Mutating an antibody Fv against heat-shock protein 101

The target was heat-shock protein 101 from the Terrabacteria group, and the sequence used may be a single domain of it.

Target sequence: MKCFSDPYLTLSFINTKLRDQYASLDVLCEDLNLNKEEVLKQLKTIDYIYDETKNAFVYRQMHSF

Starting antibody Fv: VH: EVQLVQSGAEVKKPGASVKVSCKASGYNIKYHDIHWVRQAPGQGLEWIGYILPFVGLPTYRRKFQGRVTMTADTSTSTVYMELSSLRSEDTAVYYCARGISFYDRSIIFAYWGQGTLVTVSS VL: DVQVTQSPSSLSASVGDRVTITCRSSQSLVDSDGINALSWYLHKPGKAPQLLIYEASTRASGVPDRFSGSGSGTDFTLTISSLQPEDFATYYCQQYYSVPYTFGQGTKVEIK

Co-folded model of the target and the binder:
């Protein structure tokens, strides 16, 4: 399958599946025939990055300098 | 204002199927999963499963695997739960529910339908 | 599966009483962010359940401040500081740490 054109829909789908069914993003992408790099790229556009310890995409905090 | 409105009560015989609808308003259902929870007479709440409406990929509690089917029609903002091979122990009030947010909090059930009584009797 | 068990199964109380209900989980409900994946609901016959507390201690919008939640890990408490006539109901805890999402067996709060 492909990522949704709406990044928030992709986020909702991926995080729900990581929470309930898949132990890692790699396993999820392999099983659903998703391109991992496309998923990472799309969710980065809304400031979400994959956190391996949480097994979820999390909002990236902005750093002030 | 988020609202979930369910179809009316059903009376069924053992071995039949029932299909309960849950019509959502006040938000776009493609962004939120919908969960189903039931309560049999004199019993507690029992989670059945959920569906991601736009993707159409449900997750079912193992106990219901093979008997429950969840579907969605995003054009009418309605989700459905069908339970087949009904038995008397399936007599319950069936609720649809939605979480607070559409990301990681969809399982904190802030919004509930009014409930649908399904009675299975011979 | 994660099981949650409530205590007591029922209780009798008077208006104005302080009521405590406990919920014990078969495993820790603390996620990697330190958040407890536990919620509390109020349920009256003929009505939909009402969310009271989530994340163990956060009150849902519109819930009176007489309702409070506490605890962490495996042991959680719902407290009603001064019971009101509308609070006679059945209360449920729910874990949302992992599938299947499970509810406690319920605690019925009855008028004395």
């Amino acid at each position: 399958m492909k990522c949704f054109s709406d990044p928030y829909l992709t986020l909702s789908f991926i995080n729900t599946k990581l929470r309930d069914q898949y132990a890692s993003l790699d396993v999820l992408c392999e099983d659903l025939n998703l391109n991992k790099e496309e998923v990472l790229k799309q969710l980065k556009t809304i400031d979400y990055i994959y956190d391996e310890t949480k097994n979820a995409f999390v909002y990236r905090q902005m750093h002030s300098f | 204002e988020v609202q979930l409105v369910q179809s009316g009560a059903e009376v069924k015989k053992p071995g039949a199927s029932v299909k309960v609808s849950c019509k959502a308003s006040g938000y776009n259902i493609k962004y939120h999963d919908i969960h189903w929870v039931r309560q049999a007479p004199g019993q507690g709440l029992e989670w059945i499963g959920y569906i991601l409406p736009f993707v159409g990929l449900p997750t079912y509690r193992r106990k219901f695997q093979g008997r429950v089917t969840m579907t969605a029609d995003t054009s009418t903002s309605t989700v459905y739960m069908e339970l087949s091979s009904l038995r008397s122990e399936d007599t319950a009030v069936y609720y649809c529910a939605r979480g607070i947010s559409f990301y990681d909090r969809s399982i904190i059930f802030a919004y509930w339908g009014q409930g649908t009584l399904v009675t299975v009797s011979s | 599966d994660v099981q949650v068990t409530q205590s007591p199964s029922s209780l009798s109380a008077s208006v104005g009483d302080r009521v405590t209900i406990t919920c014990r989980s078969s495993q820790s409900l603390v996620d990697s962010d330190g958040i407890n994946a536990l919620s509390w609901y109020l349920h009256k016959p003929g009505k939909a359940p009402q969310l009271l507390i989530y994340e163990a201690s956060t009150r849902a919008s519109g819930v009176p401040d007489r309702f409070s939640g506490s605890g962490s890990g495996t042991d959680f408490t719902l407290t009603i500081s001064s019971l009101q006539p509308e609070d006679f109901a059945t209360y449920y805890c729910q874990q949302y740490y992992s599938v299947p999402y499970t509810f406690g067996q319920g605690t019925k709060v009855e008028i004395k």

The modelled site was mostly helical, comprising target Y8, L9, L11, S12, F13, T16, K17, R19 and D20, along with Y48 on a strand and F4, D6, T53 and K54 in loops. Residues are numbered sequentially along each chain, not by an antibody scheme. All structures and binding outcomes here are predictions, with no measurements behind them.

The starting Fv served as the current lead until a variant outranked it. It could not be placed reliably on the target, so its contacts were unknown.

Trial 1 made light-chain Y101R in CDR-L3. Predicted affinity stayed about the same, and exchanging the aromatic ring for a positive charge left the pose uncertain.

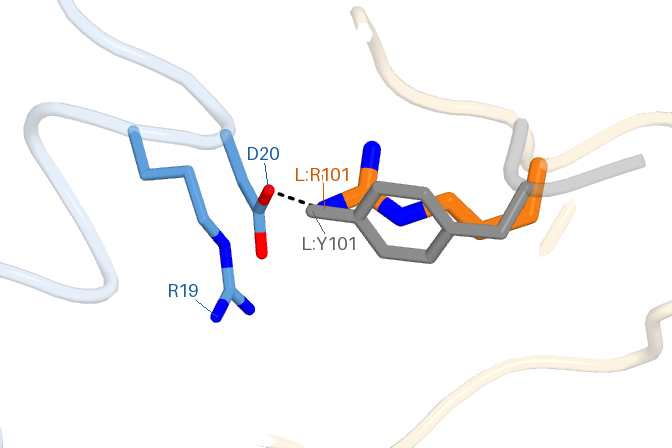
Light-chain Y101R with target R19 and D20, showing the old side chain in gray, the new one in orange and target residues in blue. Throughout, dashed lines are the polar contacts of just the one model drawn; the text goes by what most predictions agree on, which may be fewer bonds.

Trial 2 shortened a CDR-H2 side chain with heavy-chain L52V. Computed binding went down. No dependable pose emerged to explain why.

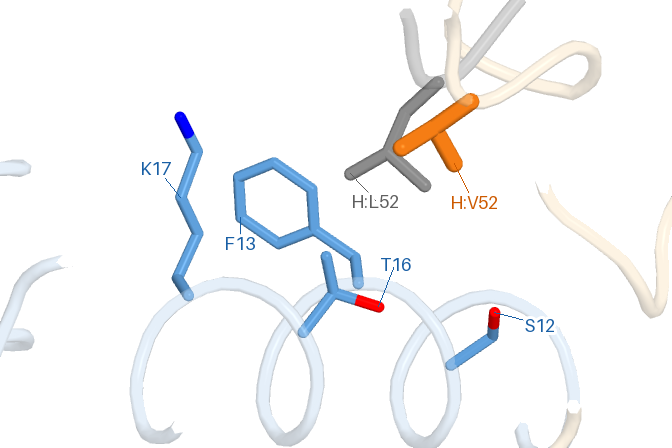
Heavy-chain L52V with target S12, F13, T16 and K17.

In trial 3, heavy-chain D33G removed a negative charge from CDR-H1. Predicted affinity was essentially unchanged, and the contacts remained unresolved.

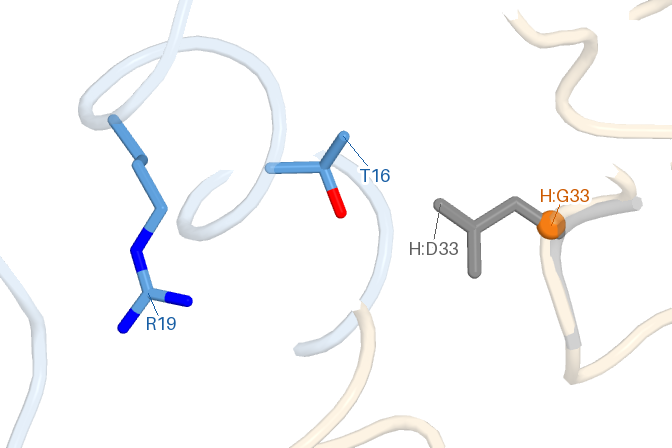
Heavy-chain D33G with target T16 and R19.

Trial 4 enlarged a CDR-H1 ring with heavy-chain Y31W. This was predicted to diminish binding, although the placement was too uncertain to blame either the added bulk or the lost hydroxyl.

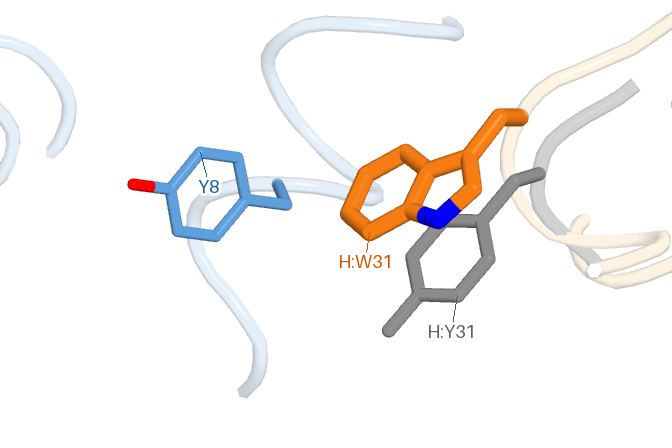
Heavy-chain Y31W with target Y8, the old binder overlaid on the new pose.

Trial 5, heavy-chain Y50L, exchanged an aromatic CDR-H2 side chain for an aliphatic one. Predicted affinity was lower, again without a trustworthy pose. The starting Fv remained the current lead.

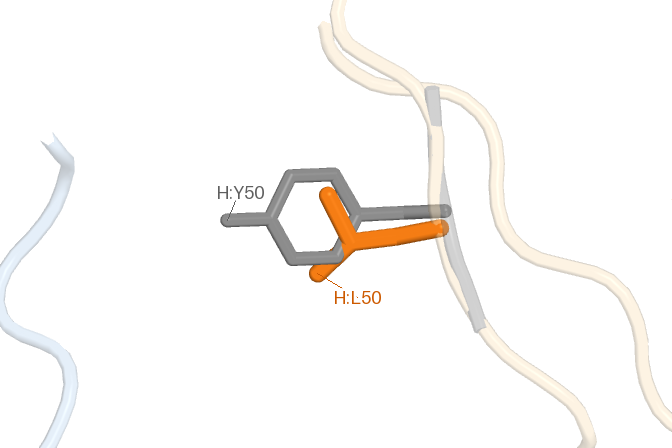
Heavy-chain Y50L, the old binder overlaid on the new pose.

Trial 6 combined heavy-chain H32F+I107V, in CDR-H1 and CDR-H3, where neither old residue had known contacts. Predicted affinity increased, and the pair was carried forward. An interface could now be read: F32 made no lasting target contact, and V107 only grazed target R19. An indirect effect on loop shape is plausible, but neither mutation was tested alone.

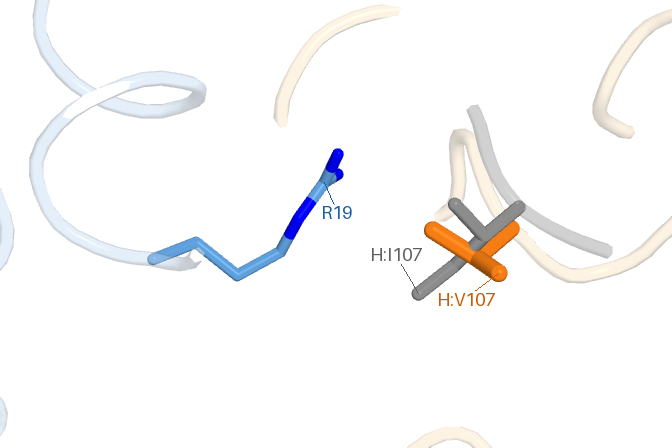
Heavy-chain I107V with target R19.

Trial 7 made light-chain Y101E, replacing a tyrosine that hydrogen-bonded to target R19 and D20 in the current lead. Computed binding went down, and the pose became unreliable. Glutamate may have been repelled by target D20. Arginine had made little difference here, though in a design with no settled pose to disturb.

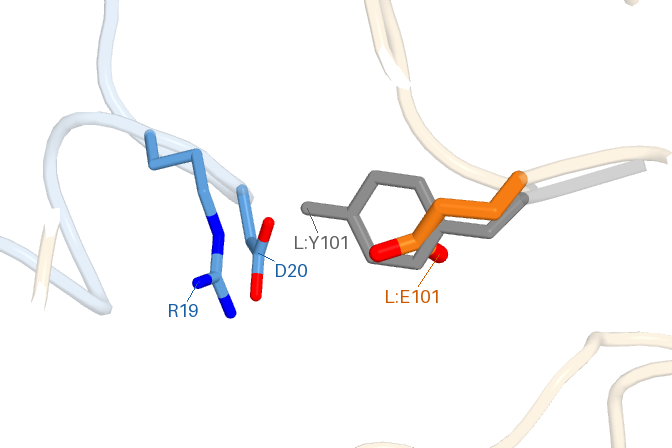
Light-chain Y101E with target R19 and D20.

Trial 8 introduced heavy-chain V55P in CDR-H2, where valine rested against target F4 and F13. Predicted affinity was higher, and this became the current lead. Proline kept both contacts, while heavy-chain K30 lost a salt bridge to target D6. Because proline restricts the backbone, it may have steadied the loop while still offering a nonpolar surface to the two rings.

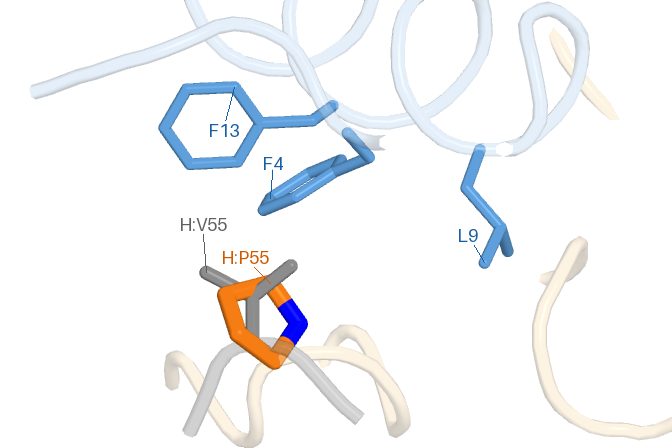
Heavy-chain V55P with target F4, L9 and F13.

In trial 9, heavy-chain L57D replaced a CDR-H2 leucine that lay against target F13. The mutation was predicted to boost binding and was kept. Aspartate gave up that contact and formed a salt bridge with target K17. This position apparently bordered the hydrophobic patch, where pairing with a charge one helical turn along was worth more than extra nonpolar contact.

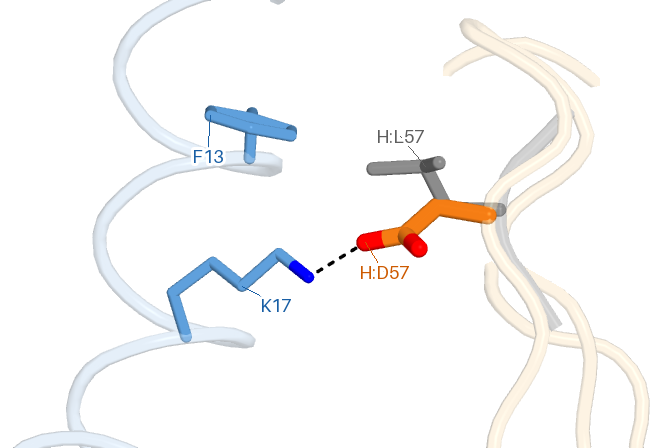
Heavy-chain L57D with target F13 and K17.

Trial 10 paired heavy-chain K30I+F102N. K30 in CDR-H1 touched target L9, and F102 in CDR-H3 leaned on target Y8 and S12. Predicted affinity barely moved, so neither was adopted. I30 still met L9, but N102 had no stable contact. Packing was also lost between heavy-chain Y103 and target Y48, heavy-chain V107 and target R19, and light-chain S32 and target T53. The contacts did not explain why these losses cost so little.

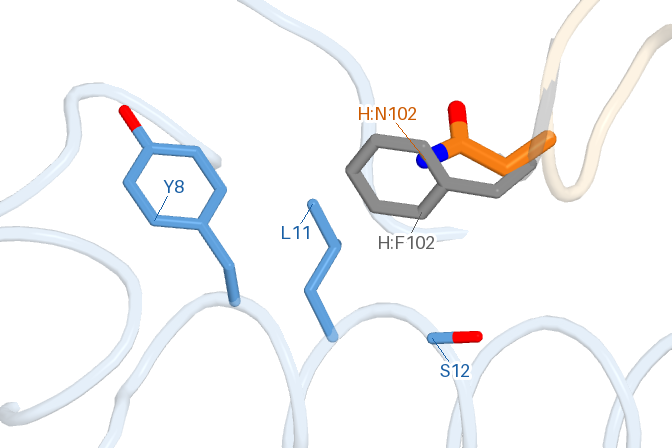
Heavy-chain F102N with target Y8, L11 and S12.

Trial 11 tested light-chain S32V at a CDR-L1 serine that touched target T53. Computed binding held level, and serine stayed. Valine touched the same threonine, suggesting that a more hydrophobic side chain found little extra to bury.

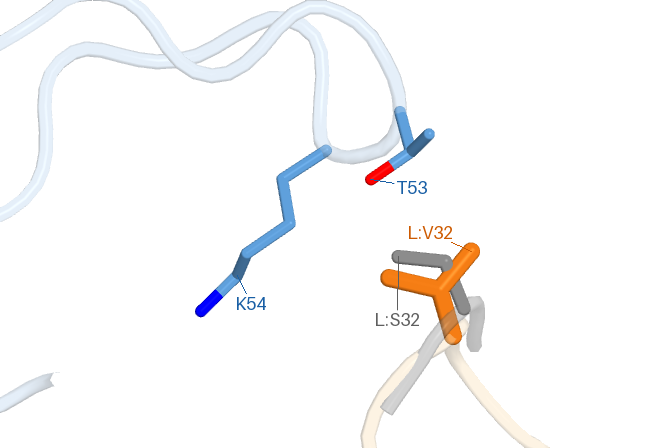
Light-chain S32V with target T53 and K54.

Trial 12 altered CDR-H3 with heavy-chain Y103W+S106E. Y103 had packed against target L11 and Y48, and S106 had hydrogen-bonded to target R19. Predicted affinity increased, and both mutations entered the current lead. W103 contacted target Y8 and Y48, whereas E106 had no persistent partner. The broader indole may have suited the two tyrosines, and glutamate might have complemented nearby positive charge from a distance, but their contributions could not be separated.

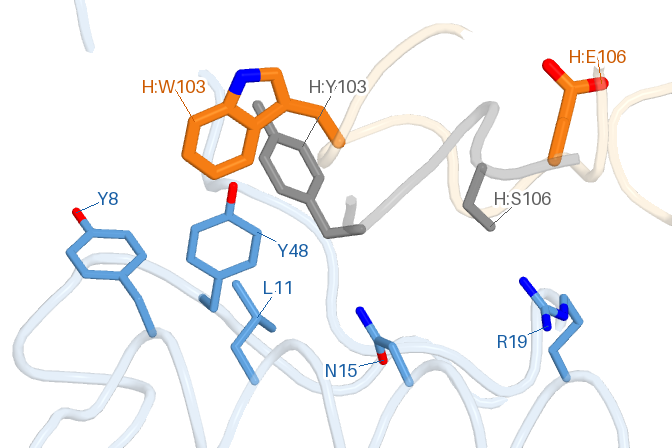
Heavy-chain Y103W+S106E with target Y8, L11, N15, R19 and Y48.

In trial 13, heavy-chain Y50F removed the hydroxyl from a tyrosine that lay against target T16 and D20 and hydrogen-bonded to D20. Predicted affinity decreased. Phenylalanine preserved that packing but not the hydrogen bond. Heavy-chain F102 and W103 also lost contact with target Y8 and Y48, respectively. The hydroxyl probably helped anchor the interface, which agrees with the earlier decline for leucine, another side chain without one.

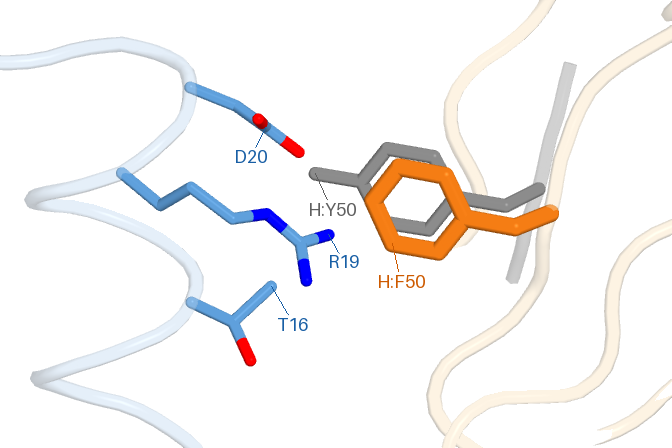
Heavy-chain Y50F with target T16, R19 and D20.

Trial 14 made heavy-chain K30I alone, at the lysine touching target L9. Computed binding went down, so lysine was retained. Isoleucine also touched L9, and the contacts offered no explanation for the decline.

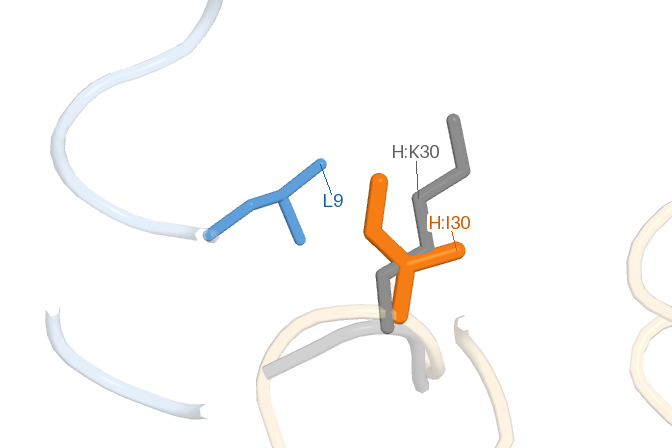
Heavy-chain K30I with target L9.

Trial 15 combined heavy-chain K30I+I34L, changing that lysine along with a CDR-H1 isoleucine that had no consistent target contact. Predicted affinity was about equal to that of the current lead, which stayed in place. I30 met target L9, L34 found no steady partner, and light-chain D33 lost its packing against target K54. Leucine may have offset the cost of K30I from within the antibody.

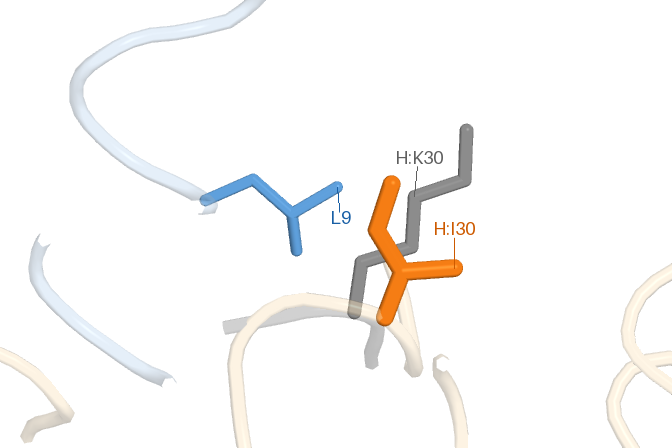
Heavy-chain K30I, from the paired mutations, with target L9.

Trial 16 made heavy-chain I108G, at a CDR-H3 isoleucine with no sustained target contact. Predicted affinity was far lower, and the mutation was discarded. Glycine made no steady contact either, but the interface rearranged. Heavy-chain F102 left target Y8 and picked up target N15 and T16, heavy-chain V107 lost target R19, and heavy-chain Y31 lost its backbone hydrogen bond to target S12. Isoleucine probably braced the loop in a way that small, flexible glycine could not.

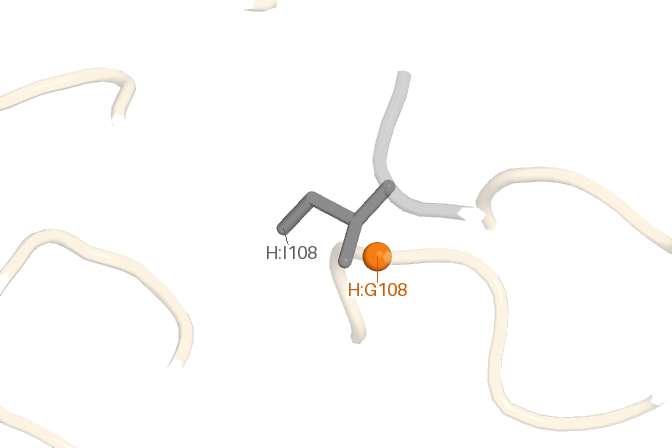
Heavy-chain I108G, with no target residue near enough to be drawn.

The best design came from trial 12 and carried heavy-chain H32F+V55P+L57D+Y103W+S106E+I107V, with the light chain unchanged. Its predicted affinity was far higher than that of the starting Fv, and its interface was modelled with moderate confidence.

Final antibody Fv: VH: EVQLVQSGAEVKKPGASVKVSCKASGYNIKYFDIHWVRQAPGQGLEWIGYILPFPGDPTYRRKFQGRVTMTADTSTSTVYMELSSLRSEDTAVYYCARGISFWDREVIFAYWGQGTLVTVSS VL: DVQVTQSPSSLSASVGDRVTITCRSSQSLVDSDGINALSWYLHKPGKAPQLLIYEASTRASGVPDRFSGSGSGTDFTLTISSLQPEDFATYYCQQYYSVPYTFGQGTKVEIK

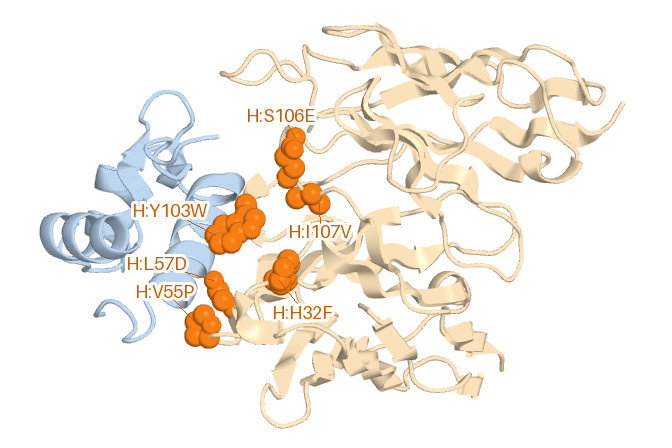
The whole final complex, with the target in pale blue, the binder in pale orange and side chains that differ from the start as orange spheres.

Against this target, the predictions favored nonpolar and aromatic cover for the exposed hydrophobic face. Heavy-chain L52, F54 and P55 together covered target F4, L9 and F13, with proline preferred to valine at 55. Heavy-chain Y31, F102 and W103 gathered around target Y8, with Y31 also hydrogen-bonding to target D6 and S12, and W103 reaching target Y48. The evidence for heavy-chain W103 came only with E106, and F102 was replaceable in one paired trial.

For the polar part of the site, the predictions favored complementary charges and hydrogen bonds. Aspartates at heavy-chain 57, heavy-chain 33 and light-chain 33 paired with target K17, R19 and K54, respectively, although only the first was shown to raise predicted affinity. Tyrosines at heavy-chain 50 and light-chain 101 hydrogen-bonded to target D20, the latter also to R19.

The predictions argued against removing the hydroxyl of heavy-chain Y50, placing glutamate at light-chain 101 or making heavy-chain K30I alone. Heavy-chain L52V and Y31W were also disfavored, in a design whose pose was uncertain. Above all, they favored keeping isoleucine over glycine at heavy-chain 108, where a residue with no steady target contact appeared to hold the contacting loop in shape.